Biochemist: How does a nanobody grip a mostly helical surface where leucines and isoleucines lie among histidines and arginines? It has to cover hydrophobic groups without stranding polar ones.

The target is an Imm-5-like domain-containing protein: MKDKVKNPRFDAQTQSMLDELLTLDKRDALKWALDVAERTLDRFEIIAPEDPRPRTCITLGRQWLTEVVPFKLIRTSALAAHAAARSVEDPYAIAAARACGHAIATIHVQTHCIGAAIYGLKACRNESERLIERVWQIQHLKDIKESVDHYEK

The starting nanobody is: QVQLVESGGGLVQAGDSLRLSCAASGRNFSRYSMGWFRQALGKEREFVAVIDGSGSDTYYTDSVKGRFTISRDNAKNTVYLQMNSLKPEDTAVYYCARSVFWFDDDDGEDFPVDYWGQGTQVTVSS

This is the structural model for those sequences.
């Protein structure tokens, strides 16, 4: 019997990344997630150049890092990115839009930051591109952690 | 690894109440969303309710709104489902789930549950 809800656990690397991201302050996890989602956002924007909803998640998320943004606007923006994903057929564009929705959702629920990574990989067209993207995700997490450690020393 | 253990199922009559419990092991319980799903014989597993890590946000499938209440106790690593005004159509195996993402009305193509419980049977006779 097949479940409609995905059941398998993350691969070990994805789980390790999430465990590490959960040790970060929410602002740093959000910055990472927004950076990840933005890397593949062009896959959506090429398909639907007049739909600003996924890009709005990036813009609004970065605004939240430096100033007060109403929670209702954050939640609405995340939902709008998923609506944008439903409005296109290209699977890579779909994944790029959903990555943005998950990225900004980190503000509400920090575990969503890994959603940006998962969907970022799904936005890659082949195995070579996915490998390059995952390597970048891992290195960028290290870079963010090093900058935090530097300031706090 | 994380283990989820449900309890509290059983045989009851229509109109009765039951409270399900799910004890979770592992670290970071309060960081994860928790949910309840159910599967009736011959049907697909369906979403019932979800609660965020802090316990402040909840969401329910339409058929249980007003009758079921999801809650959590982060000090005990436990999530609950209070089921009131039970109906025969609530008969199912109920599964506790740990969800990486917050559930919303957009069921999306992925709702990554990373751990499932073994399930507890709830049977509601007319």
């Amino acid at each position: 019997m097949k479940d409609k809800v995905k059941n398998p656990r993350f691969d070990a690397q994805t789980q390790s990344m999430l465990d590490e991201l959960l040790t970060l302050d929410k602002r740093d996890a959000l910055k990472w997630a927004l950076d990840v989602a933005e890397r593949t956002l062009d896959r959506f924007e090429i398909i639907a150049p007049e739909d600003p909803r996924p890009r709005t998640c990036i813009t609004l998320g970065r605004q939240w890092l430096t100033e007060v943004v109403p929670f209702k606007l954050i939640r609405t923006s995340a939902l709008a990115a998923h609506a944008a994903a439903r409005s296109v057929e290209d699977p890579y564009a779909i994944a790029a839009a959903r990555a943005c929705g998950h990225a900004i959702a980190t503000i509400h629920v920090q575990t969503h930051c890994i959603g940006a990574a998962i969907y970022g990989l799904k936005a890659c067209r082949n195995e070579s591109e996915r490998l390059i993207e995952r390597v970048w995700q891992i290195q960028h997490l290290k870079d963010i952690k090093e900058s935090v450690d530097h300031y706090e020393k | 690894q994380v283990q989820l253990v449900e309890s509290g199922g059983g045989l009851v009559q229509a109109g009765d109440s039951l409270r399900l419990s799910c004890a979770a092991s592992g670290r970071n319980f309060s960081r994860y969303s928790m949910g309840w799903f159910r599967q009736a014989l011959g049907k697909e597993r369906e979403f019932v309710a979800v609660i965020d890590g802090s316990g402040s946000d909840t969401y329910y499938t339409d058929s249980v709104k007003g009758r079921f209440t999801i809650s959590r106790d982060n000090a005990k690593n436990t999530v609950y489902l209070q089921m009131n005004s039970l109906k025969p159509e609530d008969t199912a195996v109920y599964y506790c789930a740990r969800s990486v993402f917050w559930f919303d009305d957009d069921d999306g193509e992925d709702f990554p549950v990373d751990y499932w419980g073994q399930g507890t049977q709830v049977t509601v006779s007319s």

Structural biologist: All structures and outcomes here are computed predictions, untested by experiment. Numbering runs sequentially along each chain, without an antibody scheme. Mutations are always in the binder, and each variant is built on and compared with the best design so far, the reference.

Biochemist: In CDR3, Phe101 rests against target His102, His112, Ile114 and Gly115. Would you expect Phe101Leu to destabilise the complex?

Structural biologist: Yes, it is predicted to. No reliable pose emerges, so I can only infer that leucine fills this histidine-lined patch less well than a flat ring.

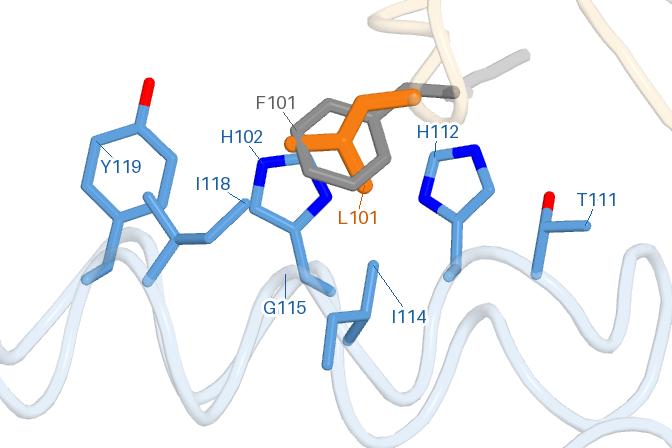
Phe101Leu near target His102, His112, Ile114 and Gly115, with the old side chain gray, the new one orange and target residues blue. Throughout, dashed lines are the polar contacts of just the one model drawn; a bond that most other predictions lack is treated as absent in the text.

Biochemist: Tyr32 in CDR1 lies against target Leu18, Leu22 and Thr111. Would Tyr32Thr bind more weakly or more strongly?

Structural biologist: More weakly, the prediction says. Its placement is uncertain, but threonine is probably too short to cover those leucines.

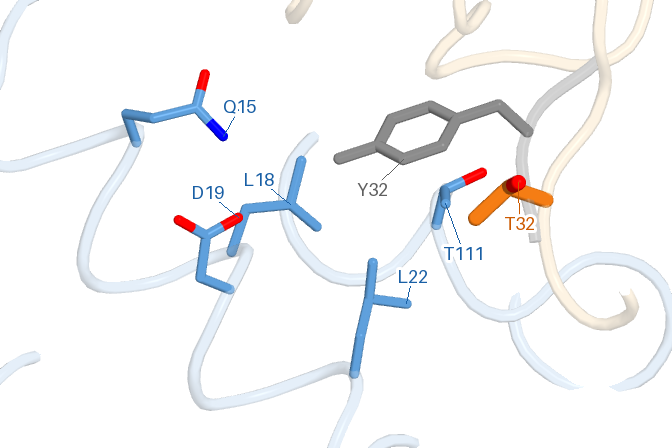
Tyr32Thr near target Leu18, Leu22 and Thr111.

Biochemist: Val113 in CDR3 grazes target Asn7 and Pro8. What does Val113Ile do to affinity?

Structural biologist: It raises predicted affinity and becomes the reference. Ile113 has no lasting target contact, but the pose shifts: binder Asn28 meets target Leu22, and binder Asp106 gains a backbone hydrogen bond with target Arg98. The extra carbon may act indirectly, through loop shape.

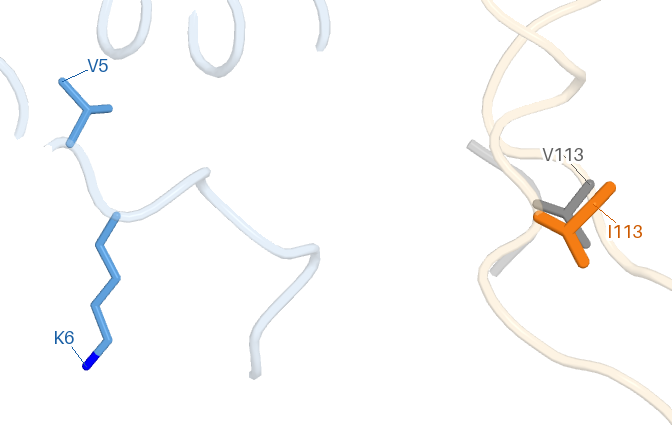
Val113Ile near target Val5 and Lys6.

Biochemist: Arg31 in CDR1 touches target Leu22 and hydrogen-bonds to its backbone and to Gln110. Glu109 in CDR3 has no steady partner. Is binding preserved in Arg31Lys/Glu109Tyr?

Structural biologist: Yes, predicted binding is essentially preserved, and the reference stays. Lys31 keeps those contacts except the backbone bond. Tyr109 gains a backbone bond with target Lys6, and binder Asp107 pairs with target Arg86, while binder Asp106 loses its backbone bond. Gains and losses plausibly cancel.

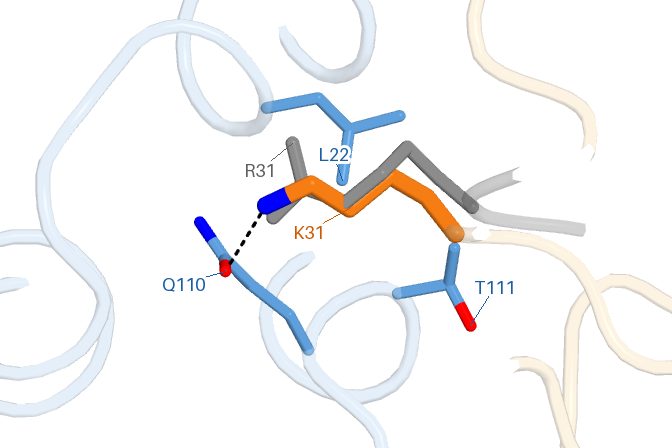
Arg31Lys near target Leu22, Gln110 and Thr111.

Biochemist: In CDR3, Trp102 makes a backbone hydrogen bond with target His112, while Asp107 skims target His82, Arg98, His102 and Tyr119. Is Trp102Gly/Asp107Trp worse at binding?

Structural biologist: Yes, far worse in the prediction, with no dependable pose. Glycine may loosen the loop, or the new tryptophan may crowd the interface; I cannot separate them.

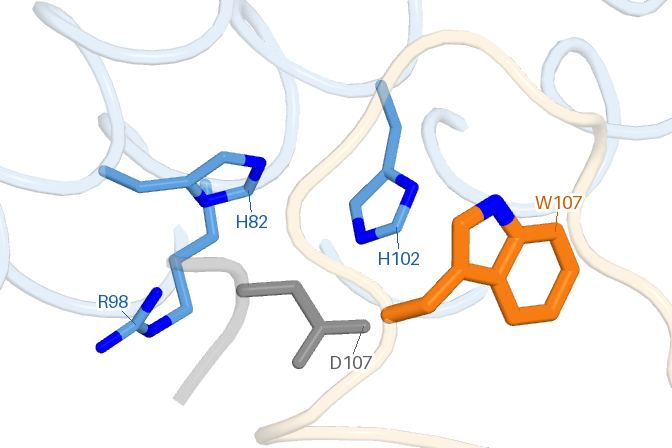
Asp107Trp, with the variant overlaid on the reference pose, near target His82, Arg98 and His102.

Biochemist: Trp102 has that same bond, and binder Asp106 has a salt bridge to target Arg86 and a backbone bond with Arg98. Is Trp102Tyr/Asp106Pro positive, negative or null for affinity?

Structural biologist: Negative, as modelled. Tyr102 keeps the backbone bond, but Pro106 loses both partners. In the shifted pose, binder Asp105 takes over the two arginines, while CDR1 loses contacts with target Gln15, Leu22 and Gln110. Those losses may outweigh the replacement salt bridges.

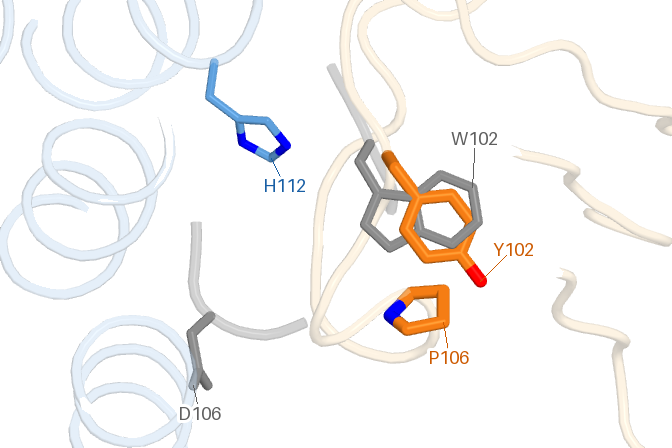
Trp102Tyr/Asp106Pro, with the reference overlaid on the new pose, near target His112.

Biochemist: Asp52 in CDR2 has no consistent target contact. Would you expect Asp52Glu to destabilise the complex?

Structural biologist: No, it is predicted to stabilise it, and it joins the reference. Glu52 just reaches target His108 and Val109, and binder Tyr115 settles against target Arg9. The longer reach may help, though such light contact hardly explains the gain.

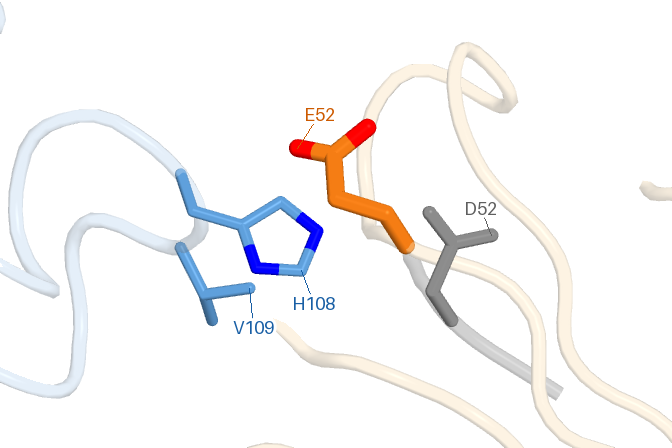
Asp52Glu near target His108 and Val109.

Biochemist: Gly55, also in CDR2, has no steady partner. Would Gly55Arg bind more weakly or more strongly?

Structural biologist: Much more weakly, by prediction, and without a trustworthy pose. Perhaps the turn needs glycine's backbone freedom, or a bulky cation fits poorly there.

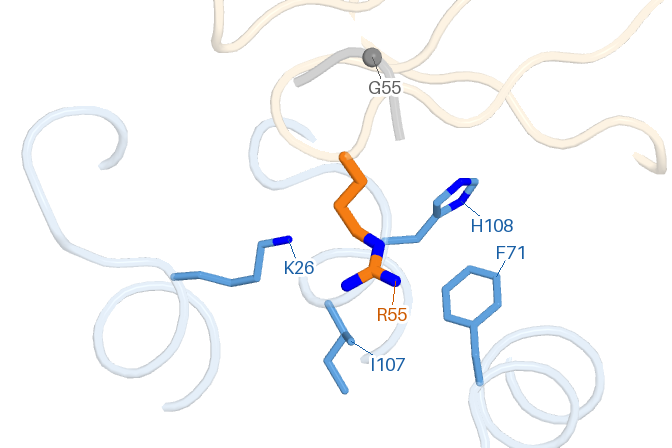
Gly55Arg, overlaid on the reference pose, near target Lys26, Phe71, Ile107 and His108.

Biochemist: In CDR3, Asp107 now brushes target His82, Arg86 and Arg98, and Phe111 has a backbone bond with target Asn7. What does Asp107Gly/Phe111Glu do to affinity?

Structural biologist: It lowers computed affinity. Gly107 lightly touches target His102 and Tyr119, Glu111 makes a backbone bond with target Arg9, and binder Tyr115 leaves that arginine. Lost packing, or removing an acid near arginines, could be responsible.

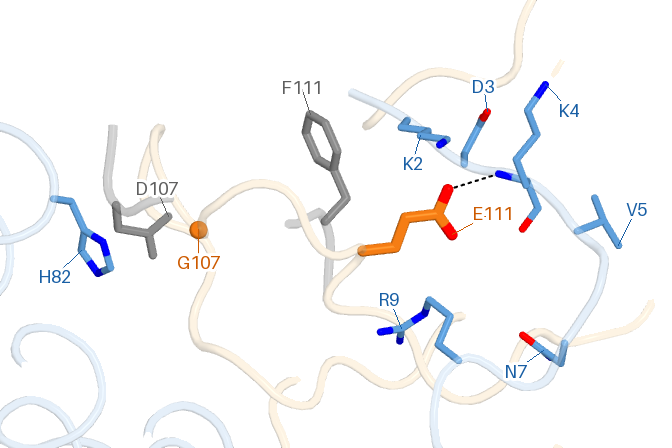
Asp107Gly/Phe111Glu near target Val5, Asn7, Arg9 and His82.

Biochemist: Asn28 in CDR1 touches target Leu22, and binder Phe111 still bonds to target Asn7. Is binding preserved in Asn28Phe/Phe111Tyr?

Structural biologist: Preserved and improved, according to the prediction, so both enter the reference. Phe28 spreads across target Asp19, Leu22 and Thr23, while Tyr111 has no stable contact. A ring covering more of the helix is the likelier explanation, though neither mutation appears alone.

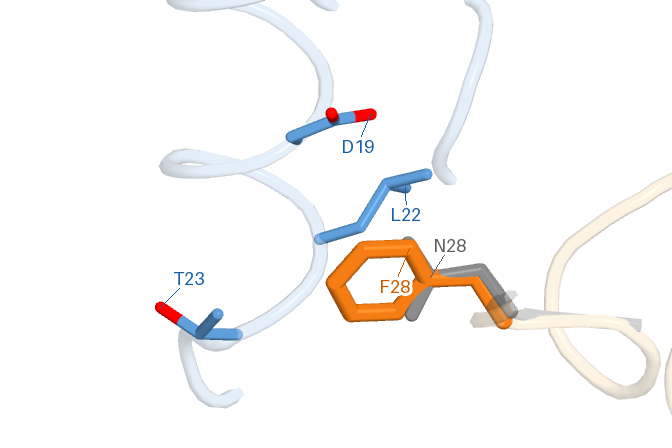
Asn28Phe near target Asp19, Leu22 and Thr23.

Biochemist: Binder Phe101 still sits on target His102, His112, Ile114 and Gly115, while Phe103 in the same loop has no regular partner. Is Phe101Leu/Phe103Ile worse at binding?

Structural biologist: Yes, it is predicted to be far worse. Leu101 loses target Ile114, Ile103 meets target His82, and the pose moves. Despite new salt bridges, binder Asp57 loses its bond to target His108, and binder Trp102 leaves target His108 and Val109. This again suggests that position 101 needs its ring, although Ile103 may contribute.

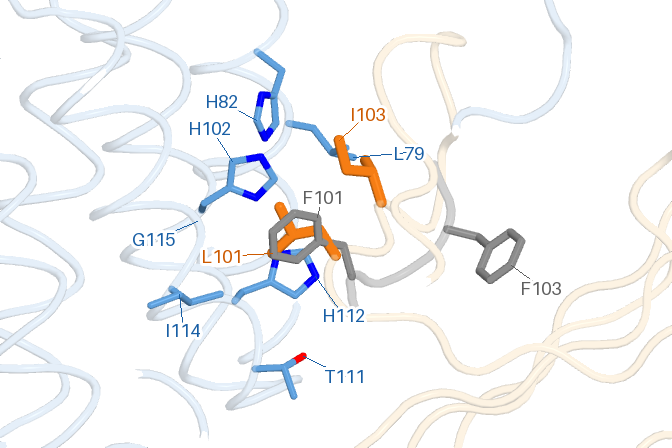
Phe101Leu/Phe103Ile near target His82, His102, His112 and Ile114.

Biochemist: Pro112 in CDR3 makes no sustained target contact. How would you rate Pro112Glu for affinity?

Structural biologist: Strongly negative, as computed. Glu112 reaches target Phe10, but the binder shifts, losing its Arg31 bond to the backbone of target Leu24 and ring contacts with target Ile114 and His108. Proline's rigidity probably holds CDR3 in a shape that fits.

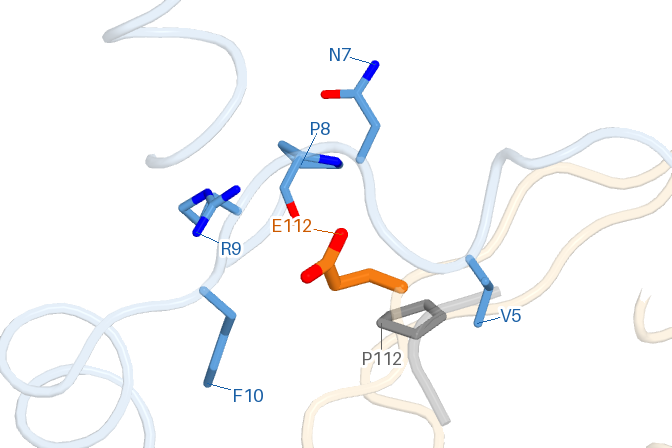
Pro112Glu near target Pro8, Arg9 and Phe10.

Biochemist: Binder Phe28 covers target Asp19, Leu22 and Thr23, and binder Asp106 now forms a salt bridge with target Arg98. Would you expect Phe28Thr/Asp106Gly to destabilise the complex?

Structural biologist: Yes, the predicted loss is large. Neither new residue keeps hold of the target. Removing both a broad packing surface and a charge pair probably explains it, in unknown proportions.

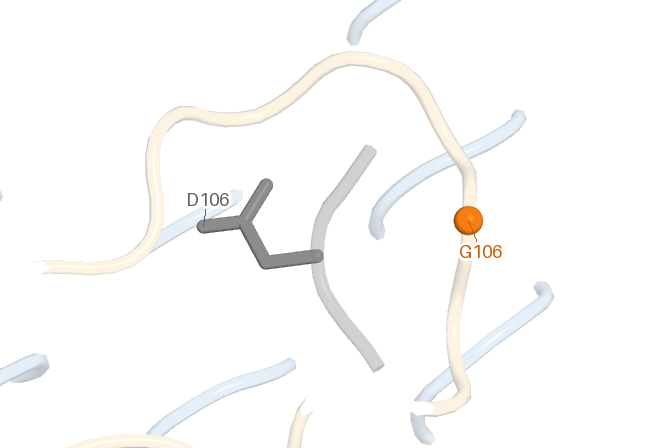
Asp106Gly, with the reference overlaid on the new pose and no target residue near enough to draw.

Biochemist: Binder Glu109 now lies against target Tyr119 and hydrogen-bonds to it, while binder Pro112 has no steady partner. Would Glu109Tyr/Pro112Glu bind more weakly or more strongly?

Structural biologist: Far more weakly, as modelled. Tyr109 loses that contact, and Glu112 again meets target Phe10. The shifted binder gains salt bridges through its Asp105 but gives up contacts with target Thr23, Leu24 and His108. Losing the proline may suffice, given its effect alone.

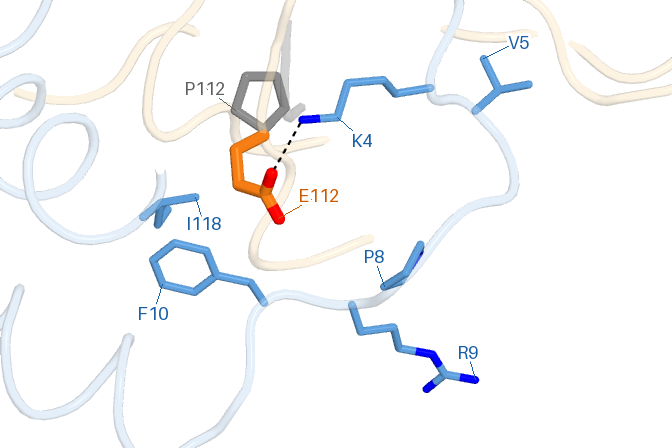
Pro112Glu near target Lys4, Arg9, Phe10 and Ile118.

Biochemist: Neither Ser99 nor Phe103 in CDR3 consistently touches the target. What does Ser99Ile/Phe103Ile do to affinity?

Structural biologist: It sharply lowers predicted affinity. Ile99 finds no partner, while Ile103 meets target His82 and His102. The pose changes, and CDR1 loses contacts with target Asp19, Thr23 and Leu24. The branched side chains may reshape CDR3 at CDR1's expense, but neither can be singled out.

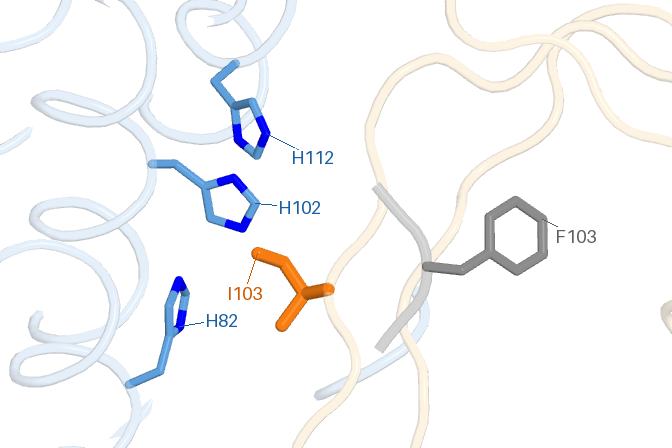
Phe103Ile, with the reference overlaid on the new pose, near target His82, His102 and His112.

Biochemist: Which design comes out best overall?

Structural biologist: The one carrying Asn28Phe/Asp52Glu/Phe111Tyr/Val113Ile. It is predicted to bind far better than the start, with a confidently modelled interface.

Its sequence is: QVQLVESGGGLVQAGDSLRLSCAASGRFFSRYSMGWFRQALGKEREFVAVIEGSGSDTYYTDSVKGRFTISRDNAKNTVYLQMNSLKPEDTAVYYCARSVFWFDDDDGEDYPIDYWGQGTQVTVSS

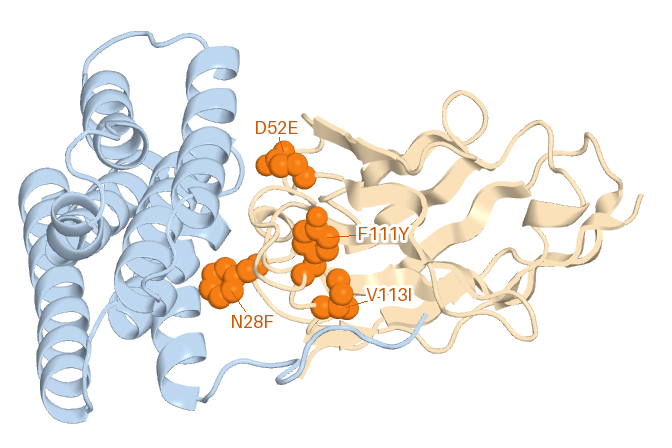
The final complex, with the target pale blue, the binder pale orange and side chains that differ from the start as orange spheres.

Biochemist: So what does this target want from a binder?

Structural biologist: The predictions favor aromatic rings on two patches. In CDR1, Phe28 and Tyr32 cover the helix around target Leu22, with binder Arg31 adding hydrogen bonds, though lysine seems tolerable there. In CDR3, Phe101 sits among target His102, His112 and Ile114, and binder Trp102 covers target His108 and Val109.

Around these they favor acids: binder Asp105 and Asp106 pair with target Arg75 and Arg98, while binder Asp57 and Glu109 hydrogen-bond to target His108 and Tyr119. They also favor the slightly larger Glu52 and Ile113 in the binder, despite little direct contact.

They argue against shrinking the contacting rings or replacing binder Gly55 or Pro112, which probably shape the loops. Replacing binder Trp102, Phe103 or Asp106 also looks risky, though that evidence comes only from paired mutations. A new contact is not expected to help if making it pulls the binder off the patches it already holds.